# Mutating an antibody Fv against NinH

The target is NinH, a protein from Morganellaceae, and the sequence used here may be one domain of it.

Target sequence: MKPEITSIPEMLVKHHGNMTALASELGINRHTVRKFHRDTRCEMHVIYNGVLMTKSKMKGNQGRGR

Starting Fv: VH: QVQLVQSGAEVKKPGSSVKVSCKASGGIFSELDISWVRQAPGQGLEWMGWILTLTRVTNYAQKFQGRVIITADESSNTAYMELNSLKSEDTAVYYCAKELQEEPTPDNDDHGTVFDIWGQGTMVTVSS VL: DIVLTQTPLSLPVSLGDQASISCRSSQSLVDNNGNTYLHWYLQKPGQSPKLLIYKVSNRFSGVPDRFSGSGSGTDFTLKISRVEAEDLGVYFCSQDFVDPPLTFGAGTKLELK

Computed backbone of the complex, before any changes:
């Protein structure tokens, strides 16, 4: 089973621009949705299996020390 | 700096429609989030809806759902607000306003949704 | 919709007075991270609104330090320590805790006695 990968901008299209509804679905703050709503190239975030992953969260993931 | 210039005043009959334009200059149009806010004479401000110009996703206040259409034309750097089935209570000044932009970083403070640049306003008068 | 109730609706002052404007929200504007989404605008006569203060107490660029905001939860205050002529106009509070819709208070007119 492959993971589902998407972005906040893509999900906002599906939600017809309703940031509050999308925030509720993702279990995050509405202002976090707004923070990433223009990150269409996923430079700072990604939605992995319905979970928001951000650059800071990914940084804590390793001995990679970037 | 971004500037927003709106179309001129309009006088309309009840039941008709109005389409107000908002031309942006001094910035990159696809980076602007444009809201429409109206103000009836002597009254407060009322948010109508919003367009994310990058994806053209829109969202409307419940009160205007079904009557308002907000669009954007990147070739002319212009956003539009169309209000249908006009009533006398729709007499107001209509503003377009640009959302203050935030960098998409995990650690930056969120300013909230606030409007740093406003158009000059367009008076729409609906007379019976 | 979140209702913002401003008091007073009209505030007559003399230049040099301290002025205080209240905004009360029908529900808390505090998110899970402790951020409070209450903002203030000034609309001078014949002009479009201008942003003054965002997130309760943060002055926007170019706003004089005689403007200060305070409050918590549902009760918020904008203060002007020494009113100047350029401060006259209508003050609006706004919230974006819920999107949609963003909402505004009805305004407080700051005017000369």
């Amino acid at each position: 089973m492959k993971p589902e990968i998407t972005s906040i901008p893509e999900m906002l299209v599906k939600h017809h621009g309703n940031m509050t509804a999308l925030a509720s679905e993702l279990g995050i703050n509405r202002h976090t949705v707004r923070k990433f709503h223009r990150d269409t190239r996923c430079e700072m975030h990604v939605i992995y299996n319905g979970v928001l992953m951000t650059k800071s969260k990914m940084k804590g993931n390793q001995g990679r020390g970037r | 700096q971004v500037q927003l210039v709106q179309s001129g005043a309009e006088v309309k009959k009840p039941g008709s429609s109005v389409k107000v334009s908002c031309k942006a200059s001094g910035g990159i149009f696809s980076e602007l989030d444009i809201s429409w806010v109206r103000q009836a004479p002597g009254q407060g401000l009322e948010w109508m809806g919003w367009i994310l110009t990058l994806t053209r996703v829109t969202n409307y206040a419940q009160k205007f759902q079904g009557r308002v259409i907000i669009t954007a034309d990147e070739s002319s750097n212009t956003a539009y607000m169309e209000l249908n089935s006009l009533k006398s209570e729709d007499t107001a000044v209509y503003y377009c306003a640009k959302e203050l932009q935030e960098e998409p970083t995990p650690d930056n403070d969120d300013h909230g949704t606030v409007f740093d640049i406003w158009g000059q306003g367009t008076m729409v008068t609906v007379s019976s | 919709d979140i209702v913002l109730t401003q008091t007073p609706l009209s505030l007559p002052v003399s230049l040099g007075d301290q002025a205080s404007i209240s905004c009360r929200s029908s529900q808390s504007l505090v998110d899970n991270n402790g951020n409070t989404y209450l903002h203030w605008y000034l609309q001078k006569p014949g002009q479009s609104p201008k942003l003054l203060i965002y997130k309760v107490s943060n002055r926007f660029s170019g706003v004089p330090d005689r403007f200060s905001g305070s409050g918590s939860g549902t009760d918020f205050t904008l203060k002007i320590s020494r009113v100047e002529a350029e401060d006259l106009g209508v003050y609006f509070c706004s919230q974006d805790f819920v999107d949609p819709p963003l909402t505004f208070g009805a305004g407080t007119k700051l005017e000369l006695k």

The site spans helices and loops. It offers basic side chains (R30, R34, K35, R38), histidines (H31, H37) and nonpolar surface (V13, M19). All structures and binding outcomes here are computer predictions, not measurements.

Numbering runs sequentially along each chain. Antibody residues are marked heavy or light, and unmarked residues belong to NinH. Each step makes one mutation in the incumbent, the best design so far.

## 1. Light V98Q

Is light V98Q predicted to benefit engagement of NinH?

No, it appears inconsequential and is not kept. In CDR-L3, the valine only grazes T20, and the longer, polar glutamine finds no lasting partner. Elsewhere, heavy P104 gains packing on F36, while heavy W50 leaves G17 and light D99 loses its backbone-to-backbone hydrogen bond with T20.

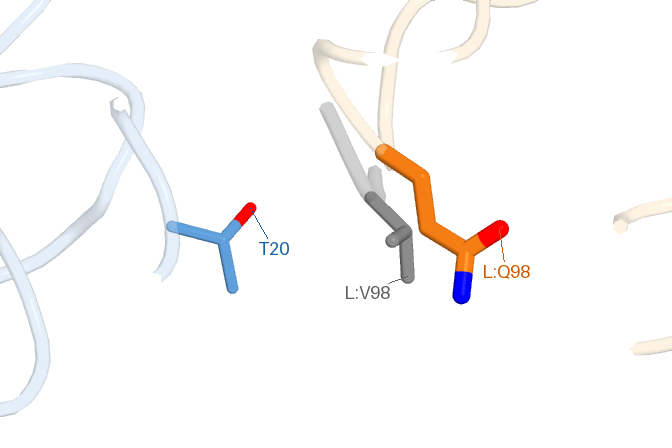
Light V98Q near T20, with the old side chain in gray, the new one in orange and target residues in blue. Each close-up shows one of several predicted models, with close polar atoms joined by dashes; the description keeps to bonds found in a majority of the models.

## 2. Heavy E99W

Does heavy E99W gain or lose predicted affinity?

It gains affinity and becomes the incumbent. This CDR-H3 glutamate forms a salt bridge with R34, whereas the tryptophan packs against M19. Heavy E31 also loses its backbone hydrogen bond to R38. Covering a methionine with a broad aromatic ring probably outweighs these polar losses, especially as R34 has other partners.

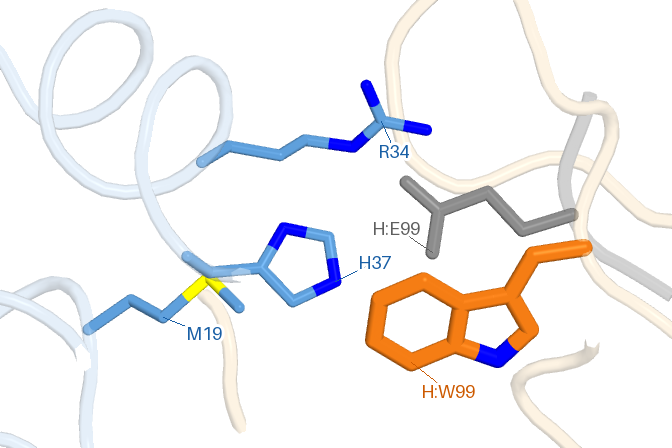
Heavy E99W with M19, R34 and H37.

## 3. Light D99E

Is light D99E modelled as a stronger or weaker binder than the incumbent?

Neither: it is about on par, and the aspartate stays. The longer glutamate in CDR-L3 still packs on R30 and adds a salt bridge to it. A backbone hydrogen bond to T20 survives, but the backbone-to-backbone bonds with M19 and T20 go, which may cancel the gain.

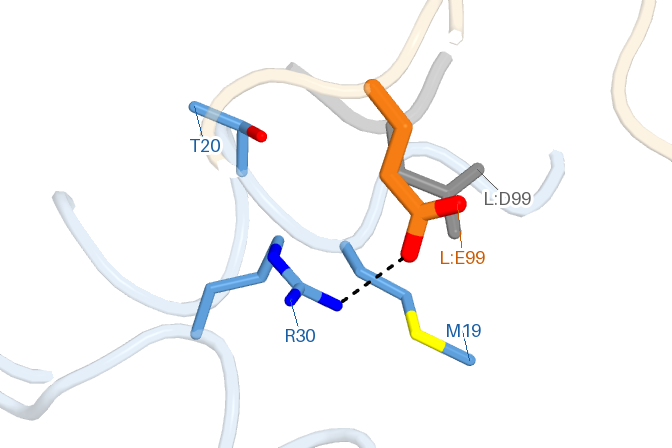
Light D99E with M19, T20 and R30.

## 4. Heavy T113V

Is heavy T113V expected to retain, exceed or fall short of the incumbent's binding?

It falls short and is dropped. The CDR-H3 threonine hydrogen-bonds to R34, while valine only packs against it. The two side chains are nearly the same shape, with a methyl replacing the hydroxyl, so the lost hydrogen bond is the likely cause.

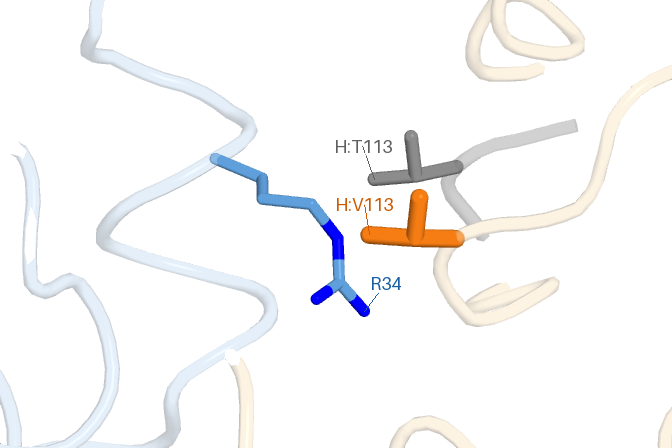
Heavy T113V with R34.

## 5. Heavy L52F

Can heavy L52F be regarded as beneficial for predicted binding?

No, it makes little difference, so leucine remains. Both side chains pack on M19 and H37 from CDR-H2, suggesting that either hydrophobic shape serves. Changes elsewhere run both ways: for example, heavy E31 regains its backbone bond to R38 as heavy L54 stops packing there.

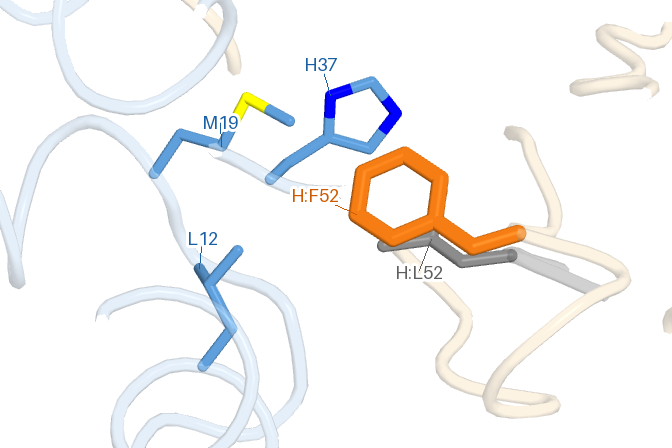
Heavy L52F with L12, M19 and H37.

## 6. Light F97T

Does predicted affinity rise or fall with light F97T?

Neither, and the incumbent stands. The CDR-L3 phenylalanine merely brushes T20 and R30, and threonine brushes only R30. Removing a large ring apparently costs little when it covers so little of the target.

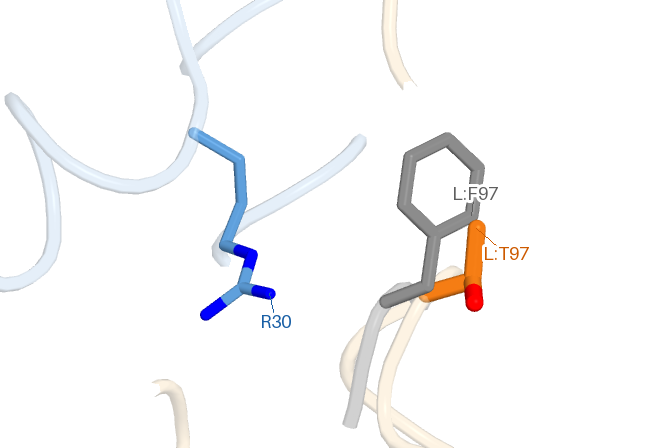
Light F97T with R30.

## 7. Heavy L100N

Is heavy L100N a stronger or weaker binder in the prediction?

Neither: it is about level and is not adopted. Leucine and asparagine alike make only glancing contact with R34. Although this CDR-H3 position neighbors heavy W99, it seems to tolerate a switch from nonpolar to polar.

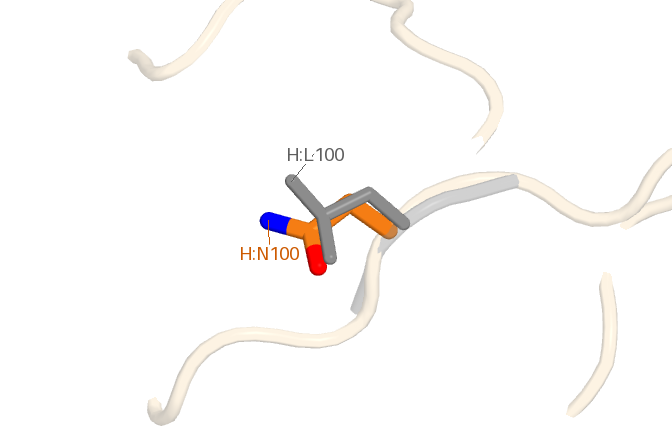
Heavy L100N, with no target residue close enough to be drawn.

## 8. Light D96Y

Does light D96Y retain, exceed or fall short of the incumbent's computed binding?

It falls short and is discarded. The CDR-L3 aspartate holds R30 through a salt bridge and a backbone hydrogen bond. The tyrosine variant cannot be placed reliably on the target, so its contacts are unknown. Losing the negative charge and adding bulk could both contribute.

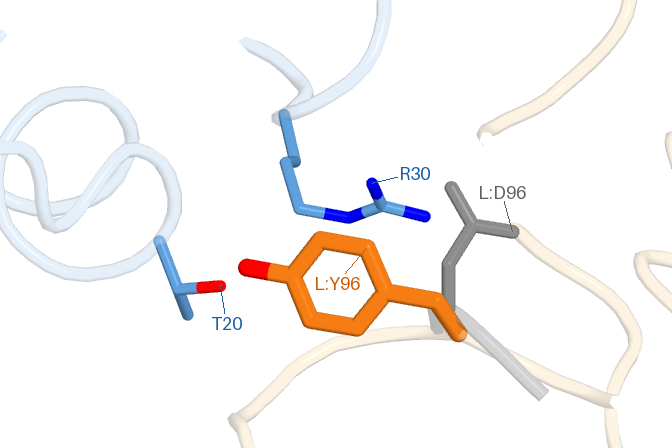
Light D96Y with T20 and R30.

## 9. Heavy L52K

Is heavy L52K expected to help engagement of the target?

No, it is strongly detrimental, and leucine stays. The leucine lies against M19 and H37, while lysine yields no trustworthy model of the complex. Since phenylalanine is tolerated here, the likely problem is burying a positive charge in a largely nonpolar contact.

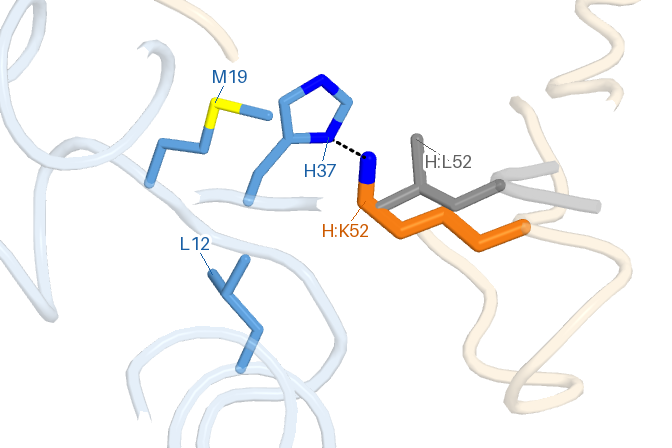
Heavy L52K with L12, M19 and H37.

## 10. Heavy T55S

Does heavy T55S gain or lose affinity in the model?

It loses affinity and is set aside. The CDR-H2 threonine skims P9 and T40, and serine, a methyl group smaller, holds no consistent contact. Light D99 actually gains a salt bridge with R34, so the contacts explain the loss poorly. Threonine's branching may help shape the loop.

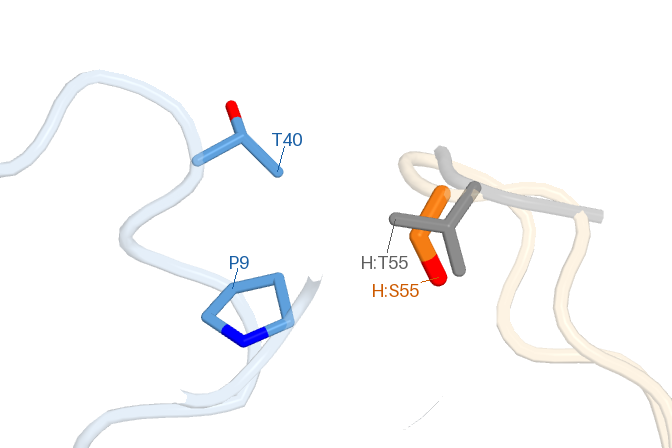
Heavy T55S with P9 and T40.

## 11. Heavy P106I

Is heavy P106I predicted to bind more strongly or more weakly than the incumbent?

Neither: it is comparable, and proline is retained. The CDR-H3 proline packs on K57, while isoleucine makes no persistent contact. This contact with a loop near the target's C-terminus appears to contribute little.

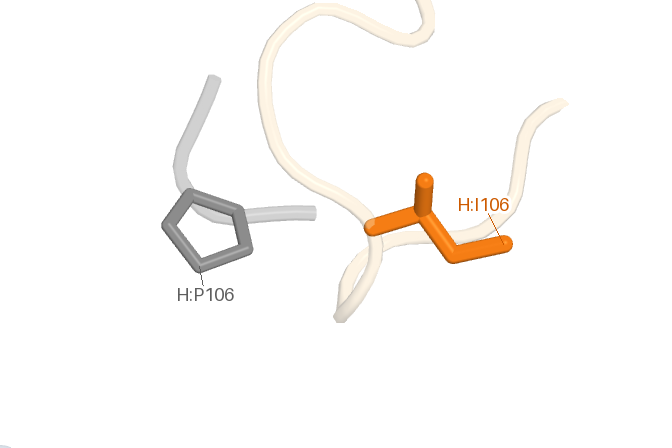
Heavy P106I, with the old binder overlaid on the new pose and no target residue close enough to be drawn.

## 12. Heavy T55R

Does the modelled binding of heavy T55R match, exceed or fall short of the incumbent's?

It falls short, so threonine stays. Where threonine only skirts P9 and T40, arginine forms a salt bridge with E10 and packs on V13. Further packing appears on R38, H16 and H31, so the contacts do not account for the result. With serine also worse, the loop may prefer a compact, branched residue.

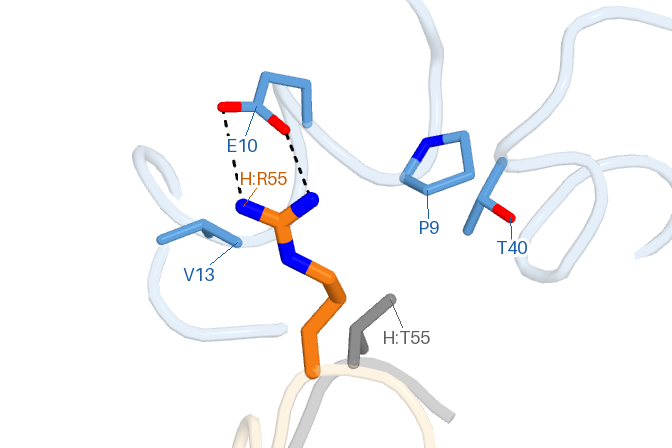
Heavy T55R with P9, E10, V13 and T40.

## 13. Light N32I

Does light N32I benefit predicted engagement of NinH?

No, it is inconsequential and is not carried forward. The CDR-L1 asparagine only just reaches N29, and isoleucine settles on nothing. A hydrophobic side chain presumably offers little without a surface to cover.

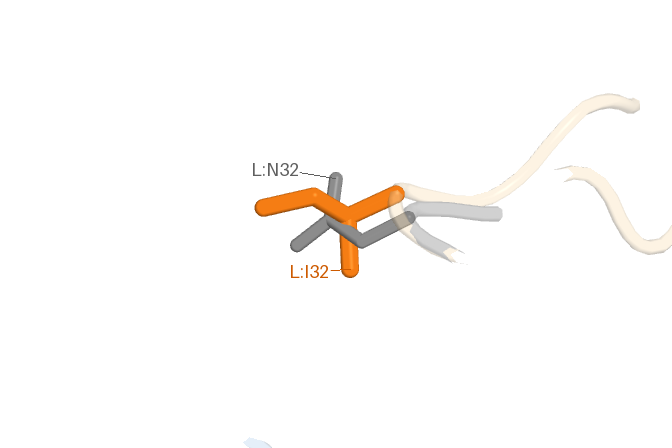
Light N32I, with the old binder overlaid on the new pose and no target residue close enough to be drawn.

## 14. Light D99L

Is light D99L computed to gain or lose affinity?

It gains affinity and becomes the incumbent, alongside heavy W99. Leucine keeps the aspartate's backbone hydrogen bonds with M19 and T20, and extends its packing from R30 to M19 and R34. Heavy-chain packing also appears on R38, H16 and F36, though it lapses on G17.

Arginines have hydrocarbon stems as well as charged tips. Since glutamate's salt bridge brought no net benefit, this position seems better used to cover those stems and the methionine while preserving the backbone bonds.

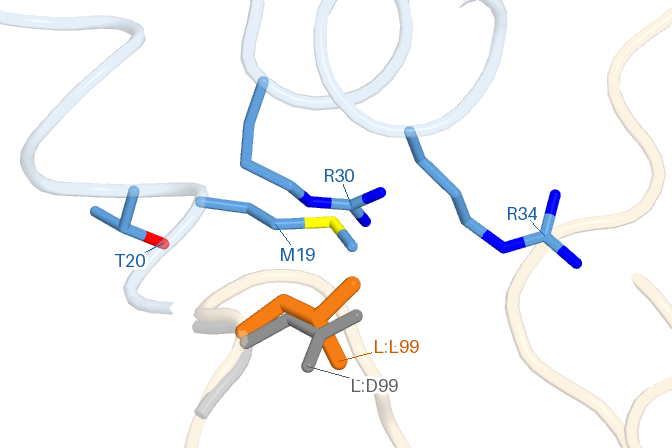
Light D99L with M19, T20, R30 and R34.

## 15. Heavy G112A

Is heavy G112A a stronger or weaker predicted binder than the incumbent?

It is stronger and takes over as incumbent. Glycine and alanine make the same backbone hydrogen bond to R34, but the surrounding CDR-H3 contacts shift. Heavy D107 gains a salt bridge with K57 and heavy H111 packs on K35. Heavy E102 loses a salt bridge with R34, and some packing on H31 and H37 goes. These exchanges give no clear explanation, but alanine restricts the backbone more than glycine and may steady this long loop.

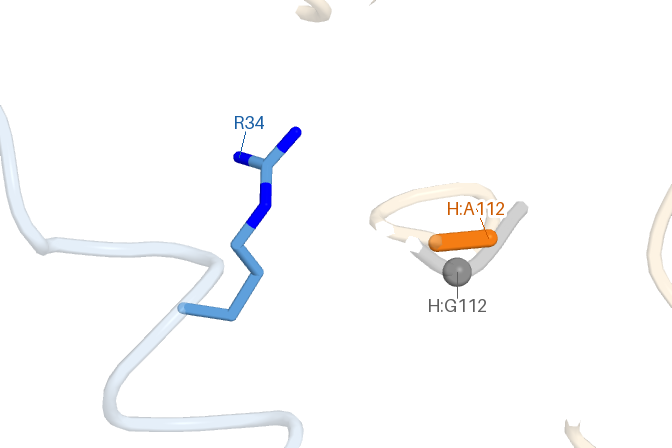
Heavy G112A with R34.

## 16. Light Y37E

Is light Y37E predicted to retain, exceed or fall short of the incumbent's binding?

It retains it without improving, so tyrosine stays. The CDR-L1 ring packs on H31, whereas glutamate hydrogen-bonds to H31 and forms a salt bridge with R30. Light N35 picks up packing on H31, and heavy D107 loses its bridge to K57. The aromatic and acidic arrangements appear about equivalent.

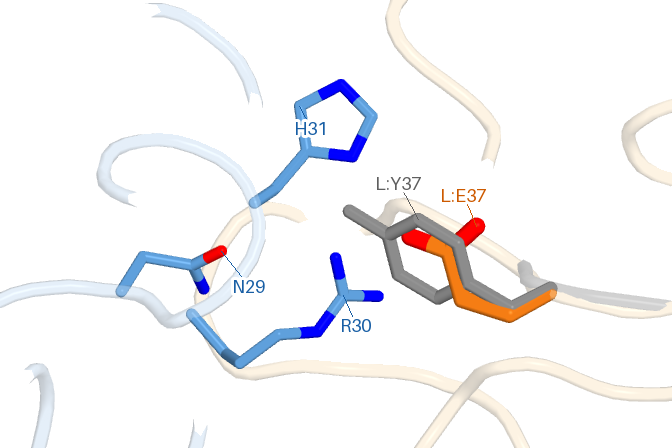
Light Y37E with N29, R30 and H31.

## 17. Heavy L32F

Can heavy L32F be regarded as beneficial for modelled engagement?

Yes, it is beneficial and becomes the incumbent. Both CDR-H1 side chains make only marginal contact with R38, so the effect looks indirect. Heavy T53 gains a hydrogen bond to R38, heavy T55 packs on V13 and light L99 packs on R34, while the salt bridge from heavy D107 to K57 is lost. The larger ring may reposition the neighboring CDR-H2.

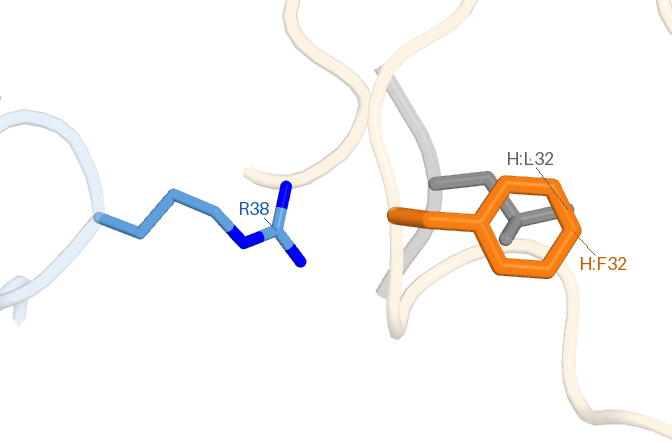
Heavy L32F with R38.

## The resulting design

The best design carries heavy L32F, E99W and G112A with light D99L. It is predicted to bind far better than the starting Fv, and its interface is modelled with confidence.

Final Fv: VH: QVQLVQSGAEVKKPGSSVKVSCKASGGIFSEFDISWVRQAPGQGLEWMGWILTLTRVTNYAQKFQGRVIITADESSNTAYMELNSLKSEDTAVYYCAKWLQEEPTPDNDDHATVFDIWGQGTMVTVSS VL: DIVLTQTPLSLPVSLGDQASISCRSSQSLVDNNGNTYLHWYLQKPGQSPKLLIYKVSNRFSGVPDRFSGSGSGTDFTLKISRVEAEDLGVYFCSQDFVLPPLTFGAGTKLELK

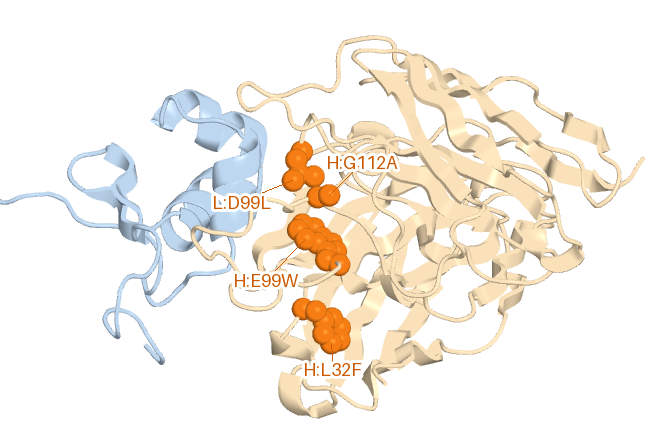
The whole final complex, with the target in pale blue, the binder in pale orange and the side chains that differ from the start as orange spheres.

## What NinH wants from a binder

The predictions favor hydrophobic cover for M19 and its surroundings. Heavy W99 packs on M19, R34 and H37, heavy L52 on M19 and H37, and light L99 on M19, R30 and R34. Light L99 also anchors its backbone to M19 and T20. Heavy position 52 accepts leucine or phenylalanine, but lysine there is the most damaging mutation tried.

Around that patch, they favor well-placed polar partners for the arginines: light D96 for R30 and the hydroxyl of heavy T113 for R34. Heavy D33 pairs with R38, though no mutation tests it. Light position 37 can meet H31 with either tyrosine or glutamate.

They also favor residues that may support loop shape, namely heavy F32, T55 and A112. Light positions 32, 97 and 98 and heavy positions 100 and 106 are indifferent to the substitutions tried.

The models argue against charging the hydrophobic contact at heavy L52, removing the polar groups of light D96 or heavy T113, or swapping heavy T55 for serine or arginine. They also caution against pursuing salt bridges for their own sake: despite the basic site, two of the four retained mutations replace an acid with a hydrophobic side chain.